The site on HU-beta, a DNA-binding protein from Bacteroidales, posed a problem of covering exposed hydrocarbon. Leucine, methionine and phenylalanine side chains were spread across its helices and strands, with charged groups among them, and a binder had to accommodate both. The starting design was a 67-residue minibinder with four helices.

Target sequence: MTITTCLVKFQIHSKMNNKELITELARSLDLPKEKISALLDATAKAMAEELSKGNSVNMQGFGVFESRRKDERVSVNPRTKIRTLIPPKQVVVFKPSNSLKDKVKQSNLHE

Starting binder: SSSEEEIEAALKAFKEQFGGVGDAVEKLFRENPEDPEAQVKVLKELLKMMRDRPEEFAEVMLDLLNS

Here is the predicted structure of the unmutated complex.
Amino acid sequence: MTITTCLVKFQIHSKMNNKELITELARSLDLPKEKISALLDATAKAMAEELSKGNSVNMQGFGVFESRRKDERVSVNPRTKIRTLIPPKQVVVFKPSNSLKDKVKQSNLHE
Amino acid sequence: SSSEEEIEAALKAFKEQFGGVGDAVEKLFRENPEDPEAQVKVLKELLKMMRDRPEEFAEVMLDLLNS
């Protein structure tokens, strides 16, 4: 596990994860968490299936989810000078549309 | 009924947003409807979240896809 992976996950305050969303929706809709989780899991499974085929998942007006290959590389621990081979892996990334970027830029201005 | 029209409208909006992924989710709804009115409520809130809190929605989906 690289330091970069940890930093990407947890640098930003107030970001929501799937468990927090499920809890919020269960409370606001007065529904069991299981019903909410089932829909999210079905959606994610369908998206993962398309991505595994090499397709992107394009959501109009929102953005594109795509799978990227992170190539094999060598990491050097700066303290110990030990070299570690980091194998290639697939990661899912999100590319926001221009309209979403504009909307987010406006919402970052305090109203 | 208005309930049936509401379900179809929510599924249509979801399919327009998710394309072929939305078709797969719709198929799951129709084949195994344990509580379709509850499922529609969740679907509508997800669509609302995509409109109103898009960064948080994207982060949730990335969490699910990369976990």
């Amino acid at each position: 596990m690289t330091i970069t992976t940890c930093l990407v996950k947890f640098q930003i305050h107030s970001k929501m994860n799937n468990k927090e969303l499920i809890t919020e929706l269960a409370r606001s809709l007065d529904l069991p968490k299981e019903k909410i989780s089932a829909l999210l899991d079905a959606t994610a499974k369908a998206m993962a299936e398309e991505l595994s085929k090499g397709n992107s998942v394009n959501m109009q007006g929102f953005g594109v989810f795509e799978s990227r290959r992170k190539d094999e590389r060598v990491s050097v621990n700066p303290r110990t000078k030990i070299r570690t081979l980091i194998p290639p892996k697939q990661v899912v990334v999100f590319k926001p549309s221009n309209s979403l970027k504009d909307k987010v830029k406006q919402s970052n201005l305090h109203e | 009924s208005s309930s049936e029209e509401e379900i179809e409208a929510a599924l249509k909006a979801f399919k327009e947003q998710f394309g072929g992924v939305g078709d797969a989710v719709e198929k799951l709804f129709r084949e195994n409807p344990e509580d379709p009115e509850a499922q529609v409520k969740v679907l509508k809130e997800l669509l609302k979240m995509m409109r109103d809190r898009p960064e948080e929605f994207a982060e949730v989906m990335l969490d699910l896809l990369n976990s």

All structures and binding outcomes described here were computed, not measured. Each candidate carried mutations in the binder and was compared with the template, the best design up to that point.

## Candidate 1: F29D and L65F

The complex with the F29D/L65F variant was predicted to be far less tight than with the template. No reliable binding arrangement emerged. Binder F29, in helix 2, had made no lasting target contact, whereas L65, in helix 4, had nestled among target A44, M47, A48, L51, F65 and V92. An aromatic ring may have overfilled that pocket, or the aspartate may have disturbed the binder's fold.

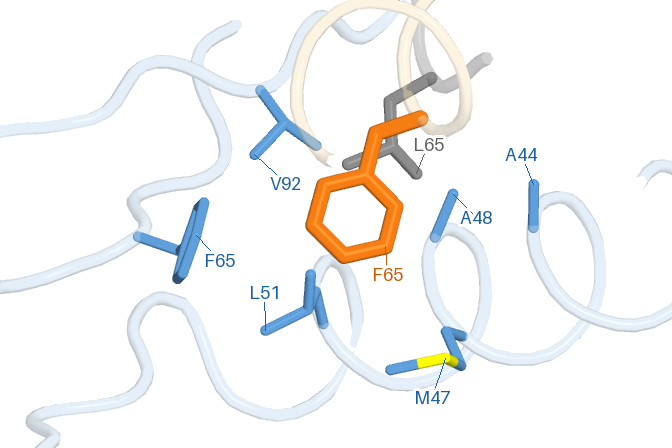
L65F beside target A44, M47, L51 and F65, with the old side chain gray, the new one orange and target residues blue. Here and below, any dashes link polar atoms that lie close in one sampled model; the description keeps to bonds found in a majority of the models.

## Candidate 2: Q17R and V42M

With Q17R and V42M, predicted binding became much worse. In helix 1, arginine gave up the glutamine's hydrogen bond to the backbone of target Q60. In helix 3, methionine kept the valine's contacts with target I36 and L39 and reached L40, but binder L43 lost target L39, and binder F18 lost target T43. The longer side chains may have shifted their neighbors.

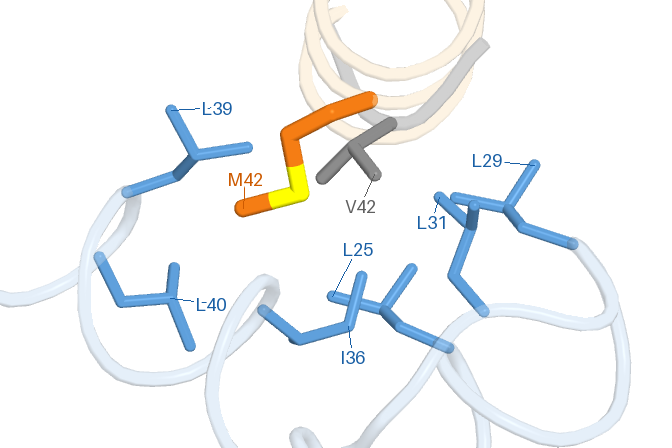
V42M near target I36, L39 and L40.

## Candidate 3: P54A and V60K

The binder with P54A and V60K was expected to bind far less avidly than the template, and could not be placed with confidence. In helix 4, P54 had rested on target F62 and L100, and V60 on target M16, N18 and L21. Lysine probably put a charge where burial was costly, while alanine offered less surface than proline.

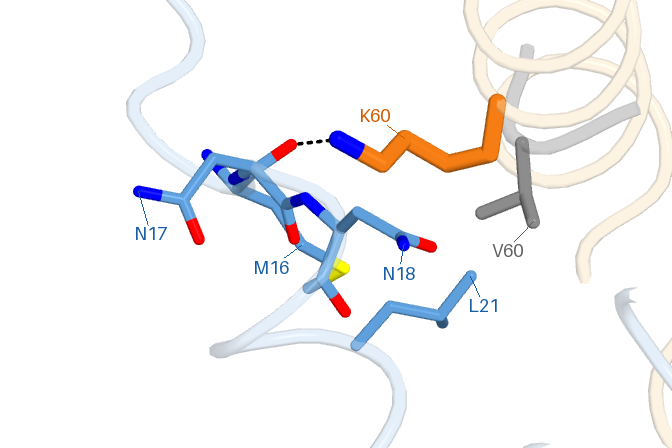
V60K near target M16, N18 and L21.

## Candidate 4: V42I and E59D

The V42I/E59D variant formed a tighter modelled complex and became the template. Isoleucine retained target I36 and L39 and added L31 and K35, plausibly because it extended the valine while keeping its branched shape. In helix 4, E59 had only grazed target K15 and M16, whereas the shorter aspartate settled against K15. Either mutation could have supplied the gain.

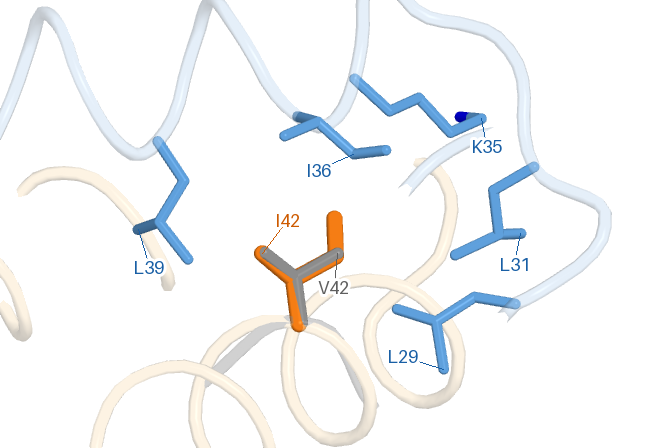
V42I among target L31, K35, I36 and L39.

## Candidate 5: M50A and L64F

For M50A with L64F, computed binding fell sharply. M50, in helix 3, had covered target M59 and F62, but alanine scarcely reached F62, presumably leaving a hydrophobic gap. In helix 4, phenylalanine met the same target residues as leucine, N18, L40 and A44, although binder M61 lost its hold on target A44.

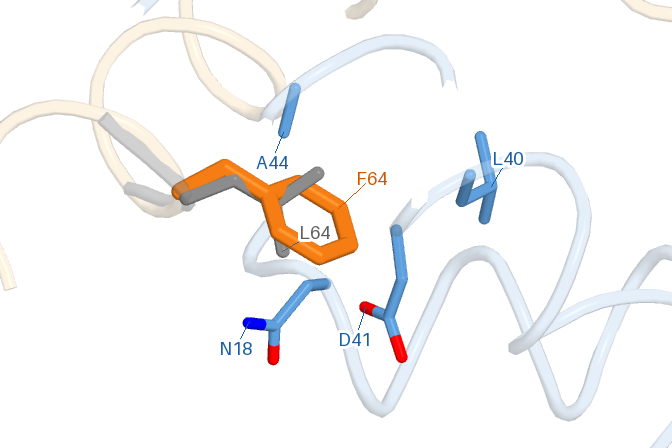
L64F beside target N18, L40 and A44.

## Candidate 6: A58M and L65M

The binder with A58M and L65M was predicted to bind much less avidly than the template. Both sites lay in helix 4. Position 58 still touched target F62 and F94, so its added bulk found no new partner. Methionine at 65 kept target A44 and M47 and picked up F65, but lost A48, L51 and V92. An unbranched chain seemed to fill this pocket less well than leucine.

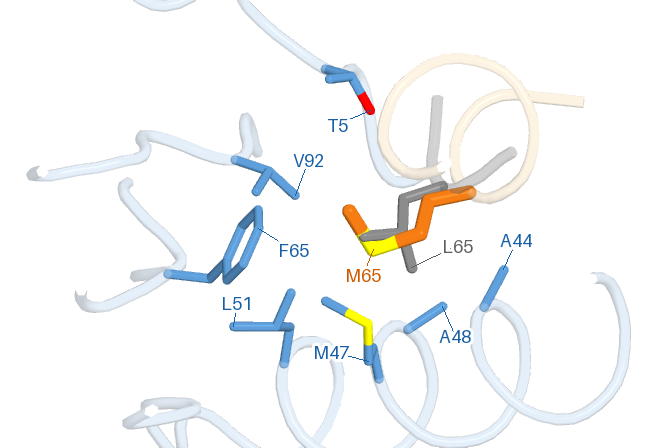
L65M among target A44, M47, A48, L51, F65 and V92.

## Candidate 7: L46N and D59L

The predicted complex with the L46N/D59L variant was far weaker, with no dependable binding geometry. Binder L46, in helix 3, had lain against target L39 and L40, which offered an amide no side-chain hydrogen bonds. D59L also removed the negative charge beside target K15. Both changes plausibly mismatched their surroundings.

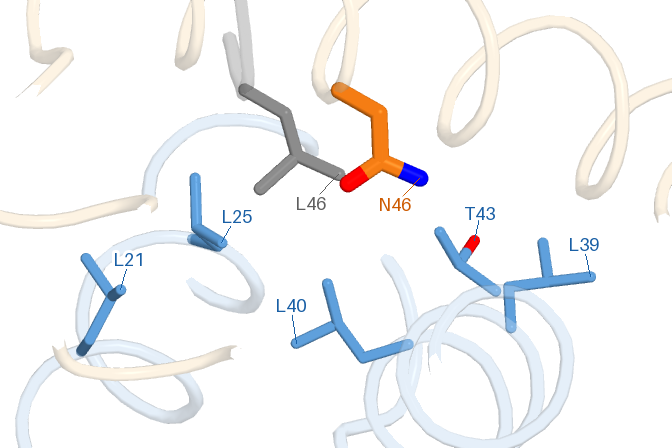
L46N near target L39 and L40.

## Candidate 8: E45L and L46W

When E45L was paired with L46W, modelled binding worsened greatly. In helix 3, leucine at 45 touched target L25 and L29, just as glutamate had. Tryptophan kept target L39 and L40 and reached T43, while binder F18 lost that same threonine. The large ring may simply have displaced an existing contact.

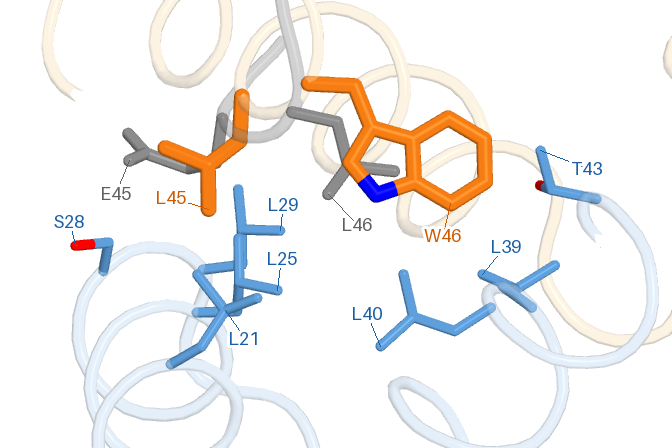
L46W and E45L near target L25, L29, L39, L40 and T43.

## Candidate 9: I42V and E56Y

The binder with I42V and E56Y was expected to bind less avidly than the template. Valine relinquished target L31 and K35, though it touched L29. In helix 4, tyrosine kept the glutamate's contact with target M16 and both touched L21 and hydrogen-bonded to its backbone. However, binder D59, V60 and D63 lost target K15, M16 and N17, respectively, suggesting that this edge had loosened.

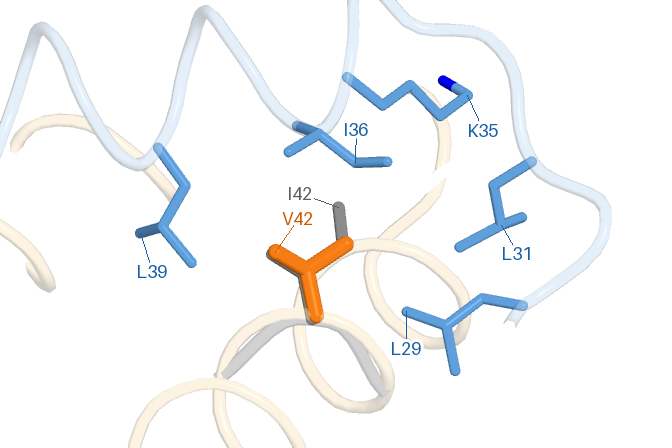
I42V near target L29, L31, K35, I36 and L39.

## Candidate 10: L62K and L64V

The L62K/L64V variant gave a less tight predicted complex. In helix 4, L62 had lain across the target's strands at F65, V92, V93 and F94, a nonpolar surface that lysine hardly engaged. Valine at 64 kept target N18 but fell short of L40 and A44. Binder D63 also lost its hydrogen bonds to target N18.

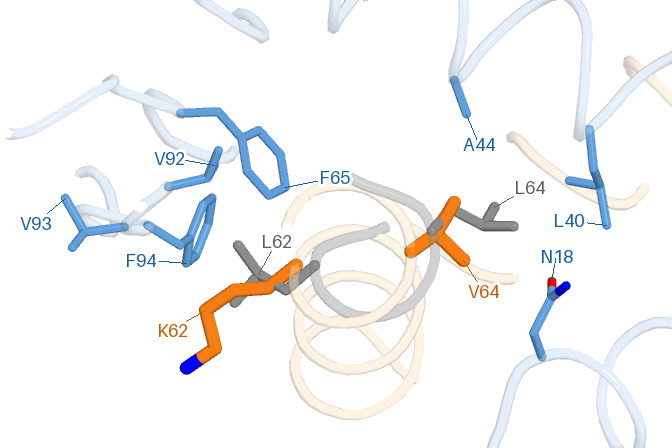
L62K and L64V near target N18, L40, A44, F65, V92 and F94.

## Candidate 11: Q17M and E55D

With Q17M and E55D, predicted binding stayed about where it was, and the template was retained. Methionine exchanged the hydrogen bond to the backbone of target Q60 for nonpolar contact with target M59, perhaps an even trade. In helix 4, aspartate preserved both the glutamate's charge and its contact with target V104.

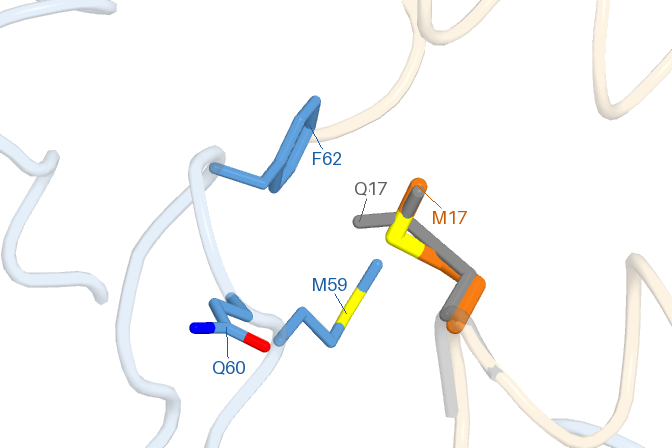
Q17M beside target M59 and Q60.

## Candidate 12: D35P and E56M

The binder with D35P and E56M was expected to bind far less avidly than the template. D35, in a binder loop, had formed a salt bridge with target K35, whereas proline made no persistent contact. Position 56 moved from target M16 to L21, and binder V21 lost target A46 and M47. Proline's rigid backbone may have repositioned helix 2, in addition to removing a charge pair.

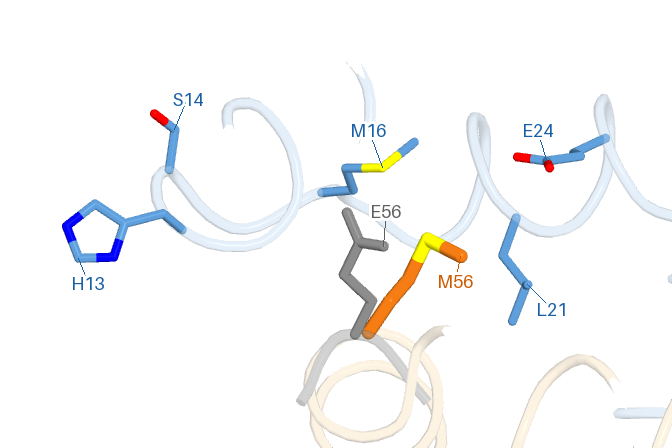
E56M near target M16, L21 and E24.

## Candidate 13: L62I and L64H

The modelled complex with the L62I/L64H variant was much less tight. Isoleucine retained all of the leucine's partners. Histidine kept target A44 and hydrogen-bonded to target N18 and D41, but lost L40, while binder D63 lost its hydrogen bonds to N18. The new polar contacts apparently did not repay those losses.

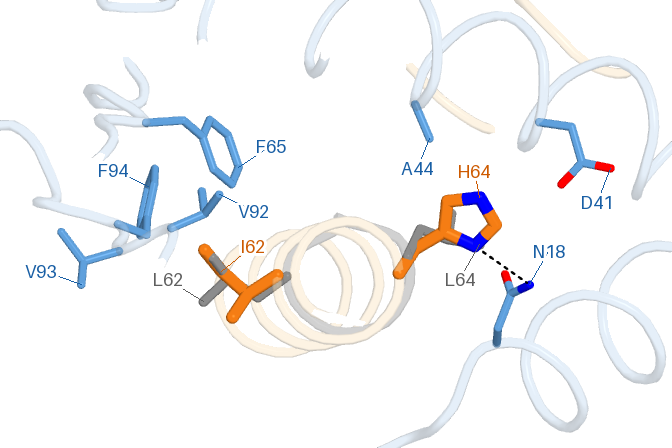
L62I and L64H near target N18, D41, A44, F65, V92 and F94.

## Candidate 14: A24K and Q39D

For A24K with Q39D, predicted binding improved, and this candidate became the template. In helix 2, A24 had only brushed target A46. Lysine lay against it and formed salt bridges with target E49 and E50, despite the like charge of target K53 nearby. In helix 3, Q39 had skimmed target L39, whereas aspartate paired with target K35, taking over that salt bridge from binder D35. Matching charges at two underused positions probably helped, though their separate effects were unresolved.

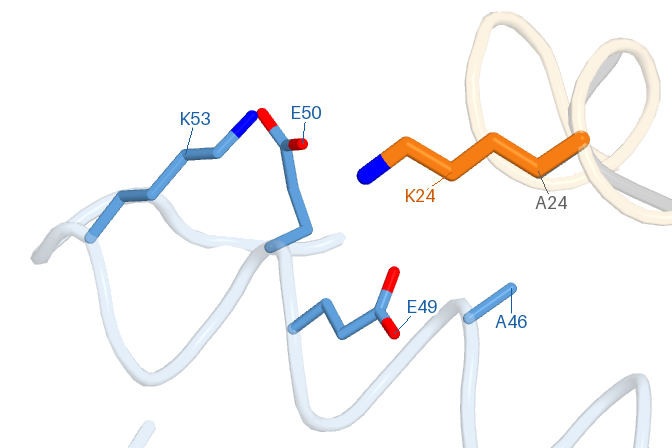
A24K beside target A46, E49, E50 and K53.

## Candidate 15: F18L and E55K

The binder with F18L and E55K was predicted to bind less avidly than the template. In helix 1, leucine kept target M59 but no longer reached T43 as the phenylalanine had. Lysine at 55 lost contact with target V104. Since aspartate had been tolerated there, the charge reversal may have contributed.

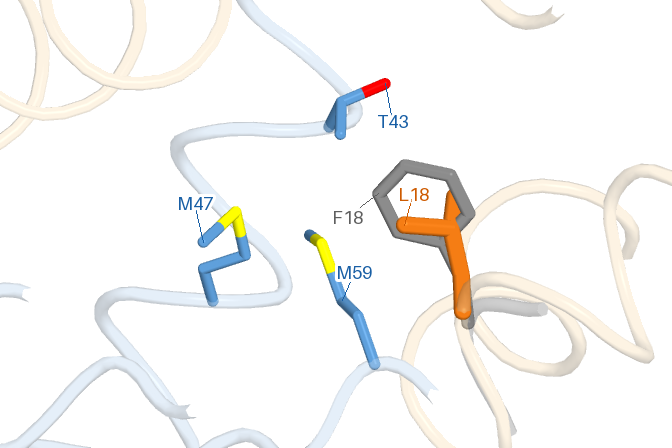
F18L near target T43, M47 and M59.

## Candidate 16: I42V and P54I

The I42V/P54I variant formed a far weaker computed complex. Valine again lost target L31 and K35. Isoleucine at 54 kept target F62 and L100, but the backbone hydrogen bond between binder R51 and target K103 disappeared. Proline may have mattered for shaping the start of helix 4, which would also fit the result with P54A.

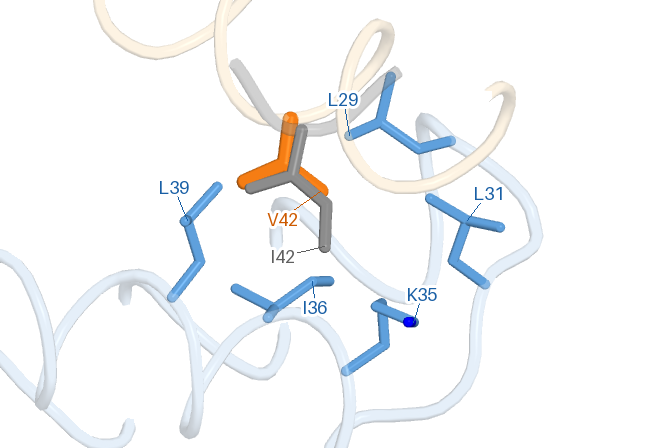
I42V beside target L31, K35, I36 and L39.

## Candidate 17: F18I and I42N

With F18I and I42N, predicted binding deteriorated severely, and no credible placement was found. F18 had spanned target T43 and M59, and I42 had joined target L31, K35, I36 and L39. Isoleucine probably lacked the ring's reach, while asparagine set a polar group against a largely nonpolar patch.

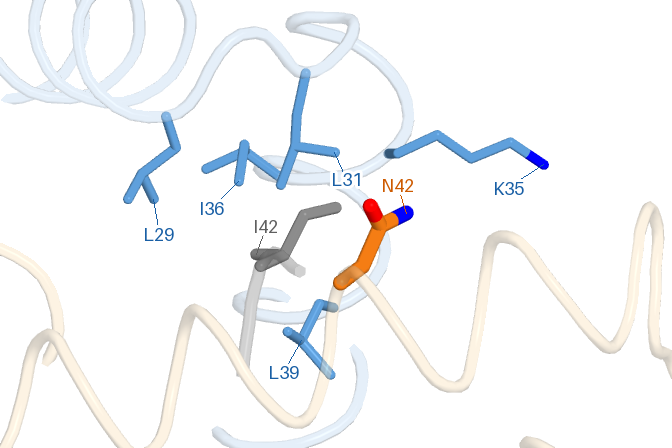
I42N near target L31, K35, I36 and L39.

## The resulting design

Candidate 14 was the best overall, carrying A24K, Q39D, V42I and E59D. Its interface was modelled with confidence, and it was predicted to bind more tightly than the starting design.

Final binder: SSSEEEIEAALKAFKEQFGGVGDKVEKLFRENPEDPEADVKILKELLKMMRDRPEEFADVMLDLLNS

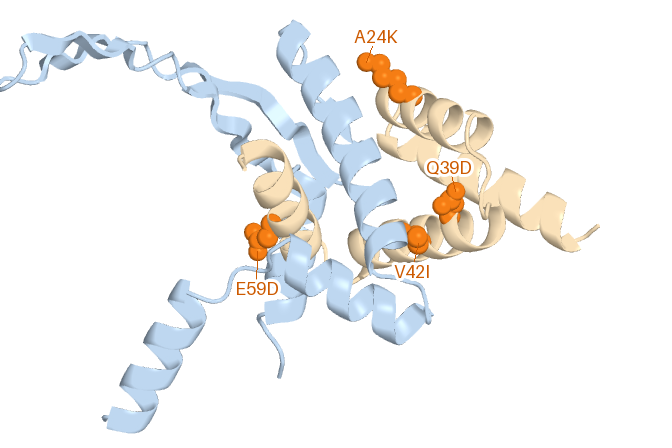
The final complex, with the target pale blue, the binder pale orange and the side chains that differ from the start as orange spheres.

## What the target asked of a binder

The predictions favored a closely fitted hydrophobic core, although paired mutations made each positional preference an inference. Helix 4 carried much of it, with leucine at 62 on the target's strands, leucines at 64 and 65 around target A44, V60 on target M16 and L21, a small residue at 58 and proline at 54. Helix 3 supplied isoleucine at 42, leucine at 46 and methionine at 50, and helix 1 an aromatic ring at 18.

At the rim, the models favored complementary charges: lysine at 24 facing target E49 and E50, aspartate at 39 facing target K35, and aspartate at 59 beside target K15. They also favored retaining an acid at 55 and the hydrogen bonds from binder D63 to target N18. The changes to avoid were polar groups in the core, shortened side chains that left gaps, and extra bulk at 46, 58, 64 or 65. New contacts were of little predicted value when established ones were lost in exchange.